# A nanobody on the mini-circle protein: reading an interface through its substitutions

## The target and its site

The target is the mini-circle protein; the sequence used here may be only one of its domains.

Target sequence: MTATTTTPRTAPEAPDAPSAPDSRGALDAERTDLLAALATARAALTGTVRGLDDEQAGRRPTVSALCPGGLVKHVASMEETWLRFVVQGPSAMSFDLPDGVTWSDLKAGTAREIPQWAIDHQSDFRMRPGETLAGILERYEEVAARSEQVIASVPDLSATQPLPDAPWSEPGAVLSVRGVLMHVITETAQHAGHADILRETLDGRTST

The binder is a nanobody, a single antibody domain that usually reaches its target through three loops, CDR1, CDR2 and CDR3, held by a framework.

Starting binder sequence: EVQLVESGGGLVQAGGSLRLSCVASGITIAGNLMAWYRQPPGNERDWVATIFRRFTFYADSVKGRFTVSRDNAKNTLYLQMNSLEPEDTATYYCWDLDWEIWGQGTLVTVSS

Predicted complex (target, then binder):
Amino acid sequence: MTATTTTPRTAPEAPDAPSAPDSRGALDAERTDLLAALATARAALTGTVRGLDDEQAGRRPTVSALCPGGLVKHVASMEETWLRFVVQGPSAMSFDLPDGVTWSDLKAGTAREIPQWAIDHQSDFRMRPGETLAGILERYEEVAARSEQVIASVPDLSATQPLPDAPWSEPGAVLSVRGVLMHVITETAQHAGHADILRETLDGRTST
Amino acid sequence: EVQLVESGGGLVQAGGSLRLSCVASGITIAGNLMAWYRQPPGNERDWVATIFRRFTFYADSVKGRFTVSRDNAKNTLYLQMNSLEPEDTATYYCWDLDWEIWGQGTLVTVSS
């Protein structure tokens, strides 16, 4: 004979009012996971440059023009620009063209002048005279802190912004906040891998 | 050793054609912003053409006559020059922006 004890089972999905949907001051699981993945990718990248001096950070030890300090500098700029895009939309990514040049001209290979942004973009992968690795890392920390504030404050990770009108984008293409974060994580991790190979070539160390 | 080496220059009659080559050693040029410049005798170096990814750009003086291209497998930048004119006479230089290096140049002389 079994004694029957009446234990309330898990409250039947009793119609408690759903939790207030306000998560402005608290992160949901998705934002927590995405920010953790981004922080992990950033740490992988910055770990590759630990212990380098400025001269080493500017070296290009492979056949590629990449250098360790330039990769950190580029990734910091890339993250900053994409998180600005989350807030402002395509105006955060200005692609000025020279007078008399159209995107059709660029696609057709008939443009008469190099856009300054292309020159600037390729130059962004170098350490310039007077830049220091410490300064680049400090800026990256500031960018990271701002990114976390932006992601904590956006109402909806599914919200989209139109991508800039550019030859590498389909007309009318959009990208969500979630999509931006996934892109930033992916690019940061990819460049962490590049930086690992650069570091190994410089002094035999690898990240992990 | 990291270097760019131009070749293919020479003497050619007006209206003729030449193809210049710029072979890179010790670096990869895939994806780099690269350009051709030229220096006419006694003058400053002038921009001629640029390639960046699949995009190409040309100075007005050569548009429609010159074509820049790149063969990543051969690590080589090309300049196809057609309908050459005496004012195209110059030493032609290859430039890689990503590495900030110049080649040594190849002389093109266009005679009337």

Both chains are numbered sequentially from their first residue, so antibody numbering schemes do not apply. The site on the target combines helix residues (L106, A108, W117 to I119, H121 to S123) with loop residues (R60, T62 to A65, G109 to P115, R126, P167, W168). It is largely greasy, with arginines R60, R112 and R126 adding positive charge.

In the starting model, binder CDR2 residues F52, F55 and F57 cover greasy target surface. In CDR3, L97, D98, W99 and E100 line up near target R60, Q122 and R126. Binder D60 and E100 form salt bridges with target R112 and R126.

The structures and the outcomes here are all computed, not measured: they are plausible predictions from a structural model, and no experiment has checked them. Each variant is compared with the reference, the best design so far, and replaces it only by scoring above it.

## Variant 1: T28W

T28W, in CDR1, scores below the reference, which stays unchanged. T28 pairs backbone to backbone with target V63 and also touches V63 and S64. The model gives W28 no dependable placement, so its new contacts cannot be read. Tryptophan is far bulkier than threonine and may simply not fit here.

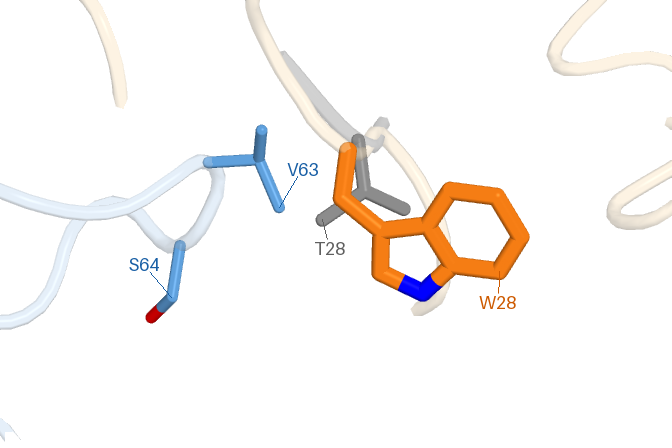
T28W, with the old side chain in gray, the new one in orange and target residues V63 and S64 in blue. In every panel, a dashed line is a polar contact in that particular model; the text follows the consensus of the predictions, so the two can differ.

## Variant 2: F52M/W99Y

This variant joins F52M in CDR2 to W99Y in CDR3, and it scores far below the reference, which is kept. F52 rests against target W117, A118 and Q122, while W99 covers R60, S64 and A65. Neither new residue is placed reliably. Both substitutions give up aromatic surface, a likely cost, but the pair cannot show which one matters more.

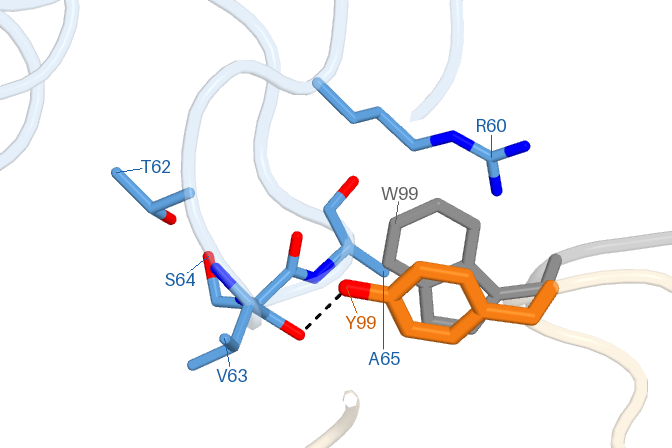
W99Y beside target residues R60, T62, V63, S64 and A65.

## Variant 3: F57L

Changing F57 to leucine in CDR2 puts the variant far below the reference, so F57 remains. This phenylalanine lies against target L106, A111 and P115, and the model finds no trustworthy position for L57. Leucine is greasy too, so the loss probably reflects the missing aromatic ring. As a single substitution, this one carries its result alone.

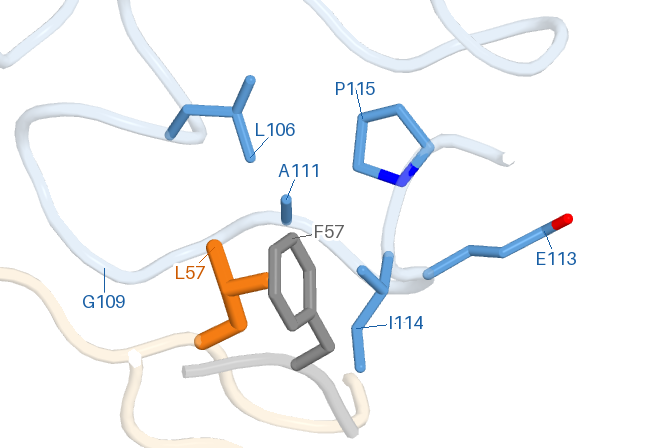
F57L near target residues L106, G109, A111, E113, I114 and P115.

## Variant 4: Y58H

With Y58H, also in CDR2, the score is level with the reference, and the starting design is retained. Y58 makes only slight contact with target G109, A111 and R112; H58 forms a backbone-to-backbone hydrogen bond with A111. Since that bond does not involve the side chain, the swap may matter little.

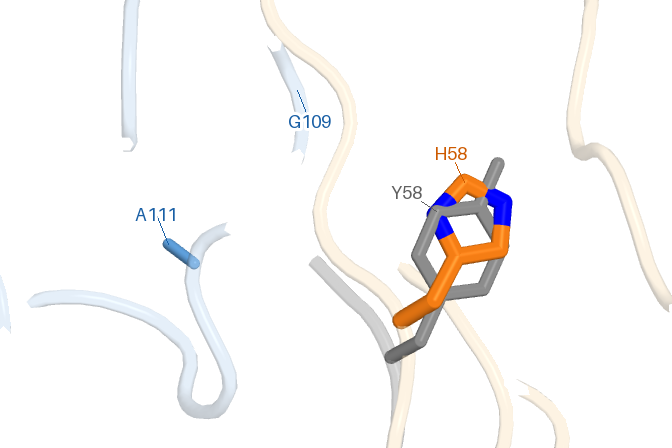
Y58H beside target residues G109 and A111.

## Variant 5: F52L/L97G

F52L in CDR2 and L97G in CDR3 together score far below the reference, and neither is adopted. F52 covers target W117, A118 and Q122. L97 touches I119, and its backbone hydrogen-bonds to R126. The new contacts are too uncertain to read. Glycine has no side chain to offer I119, a plausible loss, though F52L may contribute as well.

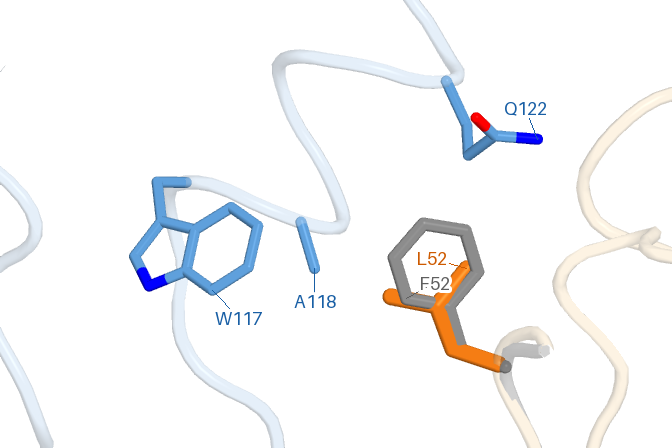
F52L, with the variant laid onto the earlier design's pose, near target residues W117, A118 and Q122.

## Variant 6: G26I/W99I

G26I in CDR1, combined with W99I in CDR3, lands far below the reference; the starting design still stands. G26 only grazes target V63, whereas W99 spreads over R60, S64 and A65. The variant's own pose is unreliable. Isoleucine covers less surface than tryptophan, which may hurt at position 99, but the added bulk at position 26 is not ruled out.

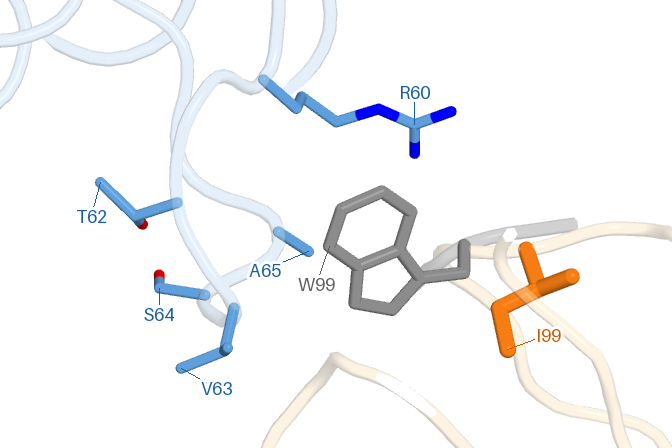
W99I, with the variant laid onto the earlier design's pose, near target residues R60, T62, V63, S64 and A65.

## Variant 7: R54T/D98H

Here R54T in CDR2 accompanies D98H in CDR3, and the score falls far below the reference, which does not change. R54 has only marginal contact with target P167 and W168. D98 does more: its backbone hydrogen-bonds to R60 and R126, and its side chain hydrogen-bonds with Q122. No new contacts can be trusted. Losing a negative charge close to two arginines may be costly, although the pair leaves the cause open.

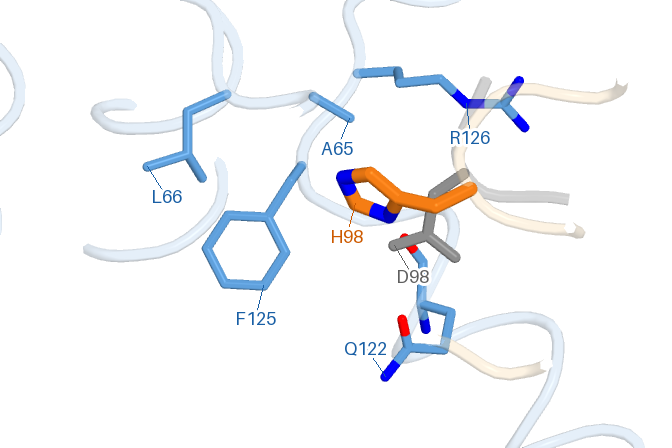
D98H near target residues A65, L66, Q122, F125 and R126.

## Variant 8: L97Y/D98R

L97Y and D98R are neighbors in CDR3, and together they score far below the reference, so both original residues stay. L97 touches target I119, while D98 hydrogen-bonds with R60, R126 and Q122. The model cannot place the replacements with confidence. Arginine at 98 would bring positive charge toward R60 and R126, where repulsion is likely; the share owed to Y97 is unknown.

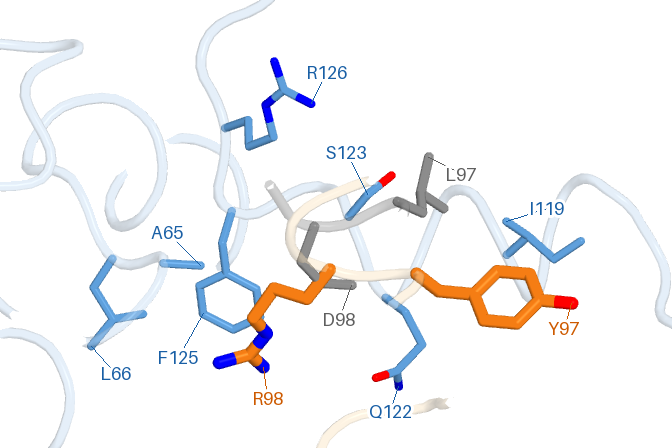
L97Y and D98R near target residues A65, L66, I119, Q122, S123, F125 and R126.

## Variant 9: F57L/L97V

F57L returns, now with L97V in CDR3, and the variant again scores far below the reference, leaving it in place. F57 still lies against target L106, A111 and P115, and L97 against I119; neither replacement has a dependable position. F57L alone already gave a result of this kind, so it could account for this one, and V97 cannot be judged.

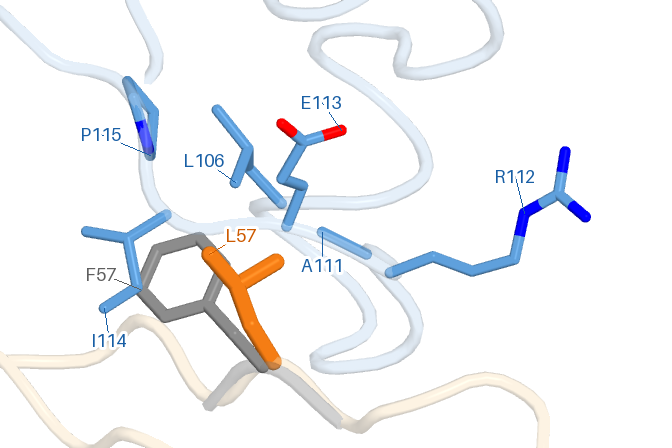
F57L, with the variant laid onto the earlier design's pose, near target residues L106, A111, R112, E113, I114 and P115.

## Variant 10: L33G

L33G, a single substitution in CDR1, scores far below the reference and is not kept. L33 sits against target I114 and I119, and the variant's pose is too unsure to show what replaces those contacts. Glycine removes the whole greasy side chain, which probably leaves the two isoleucines poorly covered.

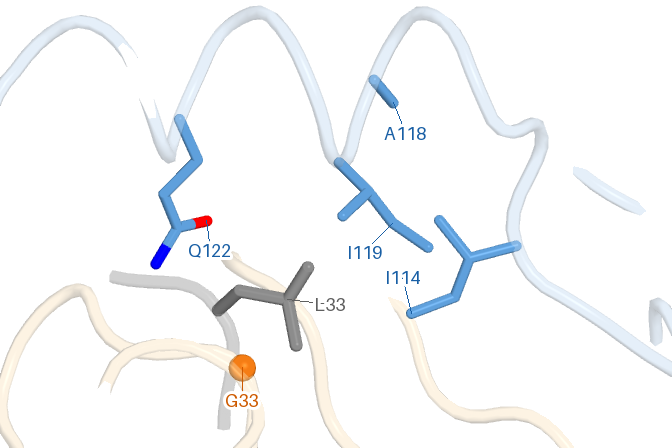
L33G near target residues I114, A118, I119 and Q122.

## Variant 11: G31F/F52L

G31F in CDR1 and F52L in CDR2 together score above the reference, and the pair becomes the new reference. G31 barely meets target Q122, but the backbone of F31 hydrogen-bonds to it. L52 keeps contact with Q122 while giving up W117 and A118. L33 also gains Q122, and F57 loses A111. The gain may come from closer contact around Q122, but it belongs to the pair. F52L also appeared in variant 5, so it is not ruinous in every setting.

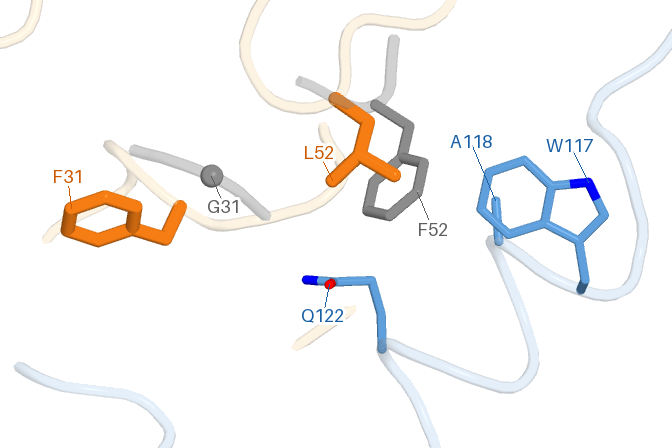
G31F and F52L near target residues W117, A118 and Q122.

## Variant 12: G26Y/R53G

Made on the new reference, G26Y in CDR1 with R53G in CDR2 scores far below it, and the reference holds. G26 has slight contact with target V63, and R53 has no lasting contact at all. The variant's pose is not reliable, and the contacts do not explain so large a drop.

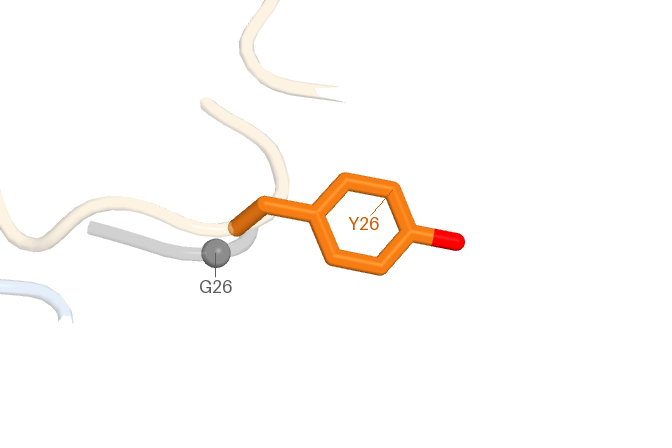
G26Y, with no target residue close enough to be drawn.

## Variant 13: L97F/D98E

L97F and D98E, side by side in CDR3, score far below the reference, so L97 and D98 stay. In this reference L97 touches target I119 and Q122, and its backbone hydrogen-bonds to R126. D98 hydrogen-bonds to R60 through its backbone and with Q122 through its side chain. The replacements have no certain placement. Glutamate keeps the charge but is longer, which may disturb a tight fit; F97 could equally be involved.

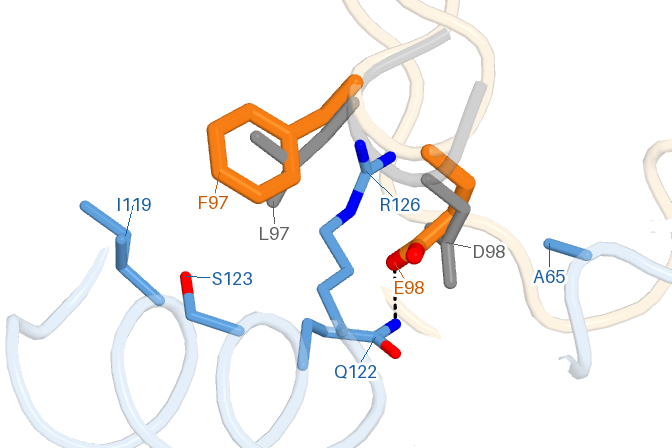
L97F and D98E near target residues A65, I119, Q122, S123 and R126.

## Variant 14: A59F

A59F, alone in CDR2, scores above the reference and takes its place. A59 has no steady contact with the target, whereas F59 lies against R112. Around it, W47 gains A111, F57 trades L106 for W117, and D60 swaps its packing against R112 for a backbone-to-backbone hydrogen bond with A111. The larger aromatic side chain probably helps by covering surface that alanine is too small to reach.

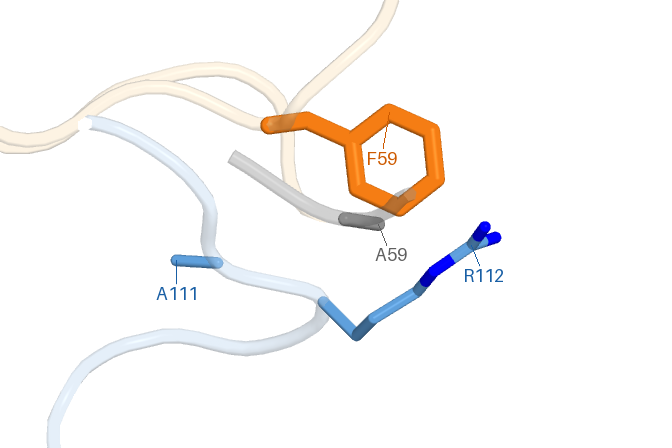
A59F beside target residues A111 and R112.

## Variant 15: T28S/L97F

T28S in CDR1 plus L97F in CDR3 scores above the reference, and both are carried forward. S28 keeps the backbone pairing and the contact with target V63. F97 keeps I119, Q122 and the backbone hydrogen bond to R126, and adds contact with S123 and with R126 itself. F57 regains L106. Phenylalanine's larger surface may explain the wider contact, though the gain is shared by the pair.

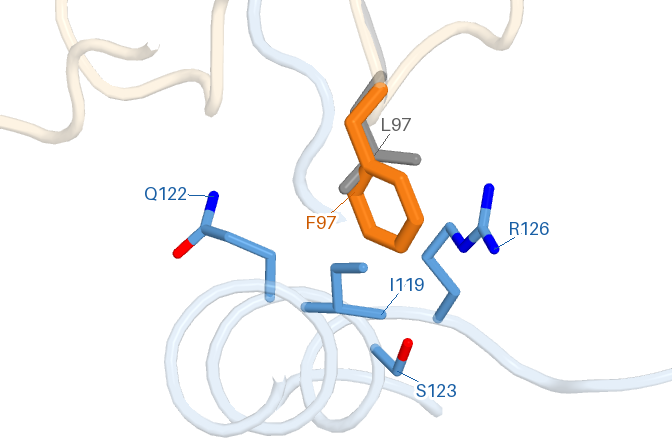
L97F near target residues I119, Q122, S123 and R126.

## Variant 16: F57Q/Y58L

F57Q and Y58L, adjacent in CDR2, score far below the reference, which stays as it is. F57 lies against target L106, P115 and W117, while Y58 pairs through its backbone with G109 and A111. No reliable contacts emerge for the new residues. Polar glutamine suits this greasy patch poorly, a likely part of the loss, but Y58L is not tested separately.

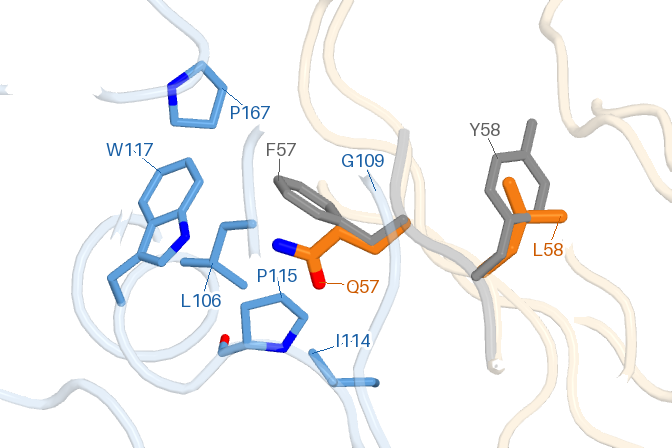
F57Q and Y58L, with the variant laid onto the earlier design's pose, near target residues L106, G109, I114, P115, W117 and P167.

## The final design

The best design is the reference left by variant 15. It carries T28S, G31F, F52L, A59F and L97F, and it scores far above the starting design, with a confidently predicted interface.

Final binder sequence: EVQLVESGGGLVQAGGSLRLSCVASGISIAFNLMAWYRQPPGNERDWVATILRRFTFYFDSVKGRFTVSRDNAKNTLYLQMNSLEPEDTATYYCWDFDWEIWGQGTLVTVSS

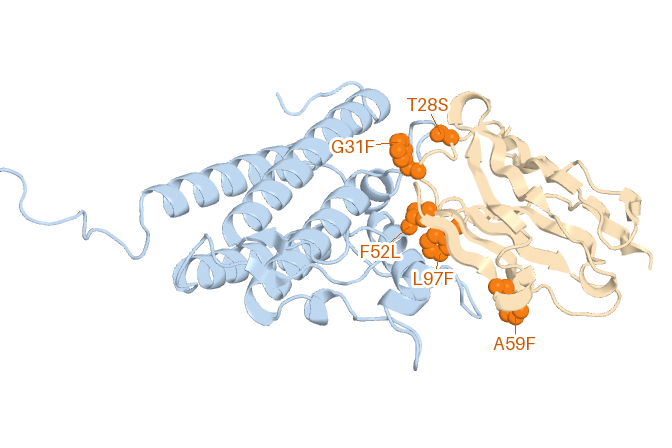
The whole final complex, with the target in pale blue, the binder in pale orange and the side chains that differ from the start as orange spheres.

## What this target wants from a binder

The predictions favor a broad greasy surface, with acidic residues placed near the target's arginines. The clearest lessons come from single substitutions. Position 57 wants phenylalanine against L106, P115 and W117: leucine alone fails badly in the model, and glutamine does no better in a pair. Position 33 needs a greasy side chain for A118, I119 and Q122, and glycine is to be avoided. Position 59 gains from phenylalanine against R112.

Other lessons rest on pairs and keep their doubt. Phenylalanine at 97 belongs to one variant that scores above its reference and one far below; the latter also carries D98E, which makes the glutamate a suspect. Aspartate at 98 looks worth keeping, since histidine, arginine and glutamate all appear in variants that score far below. Tryptophan at 99, over R60, S64 and A65, also seems preferable to tyrosine or isoleucine. Leucine at 52 works alongside phenylalanine at 31, but neither has been judged alone.

At position 28 a small residue is favored: serine is accepted within a pair, and tryptophan alone scores below. Position 58 tolerates histidine, consistent with contact made through its backbone. Large side chains at 26 appear only in variants that score far below, so glycine is the cautious choice. D60 and E100 were never varied, but their modelled salt bridges with R112 and R126 are good reason to leave them in place.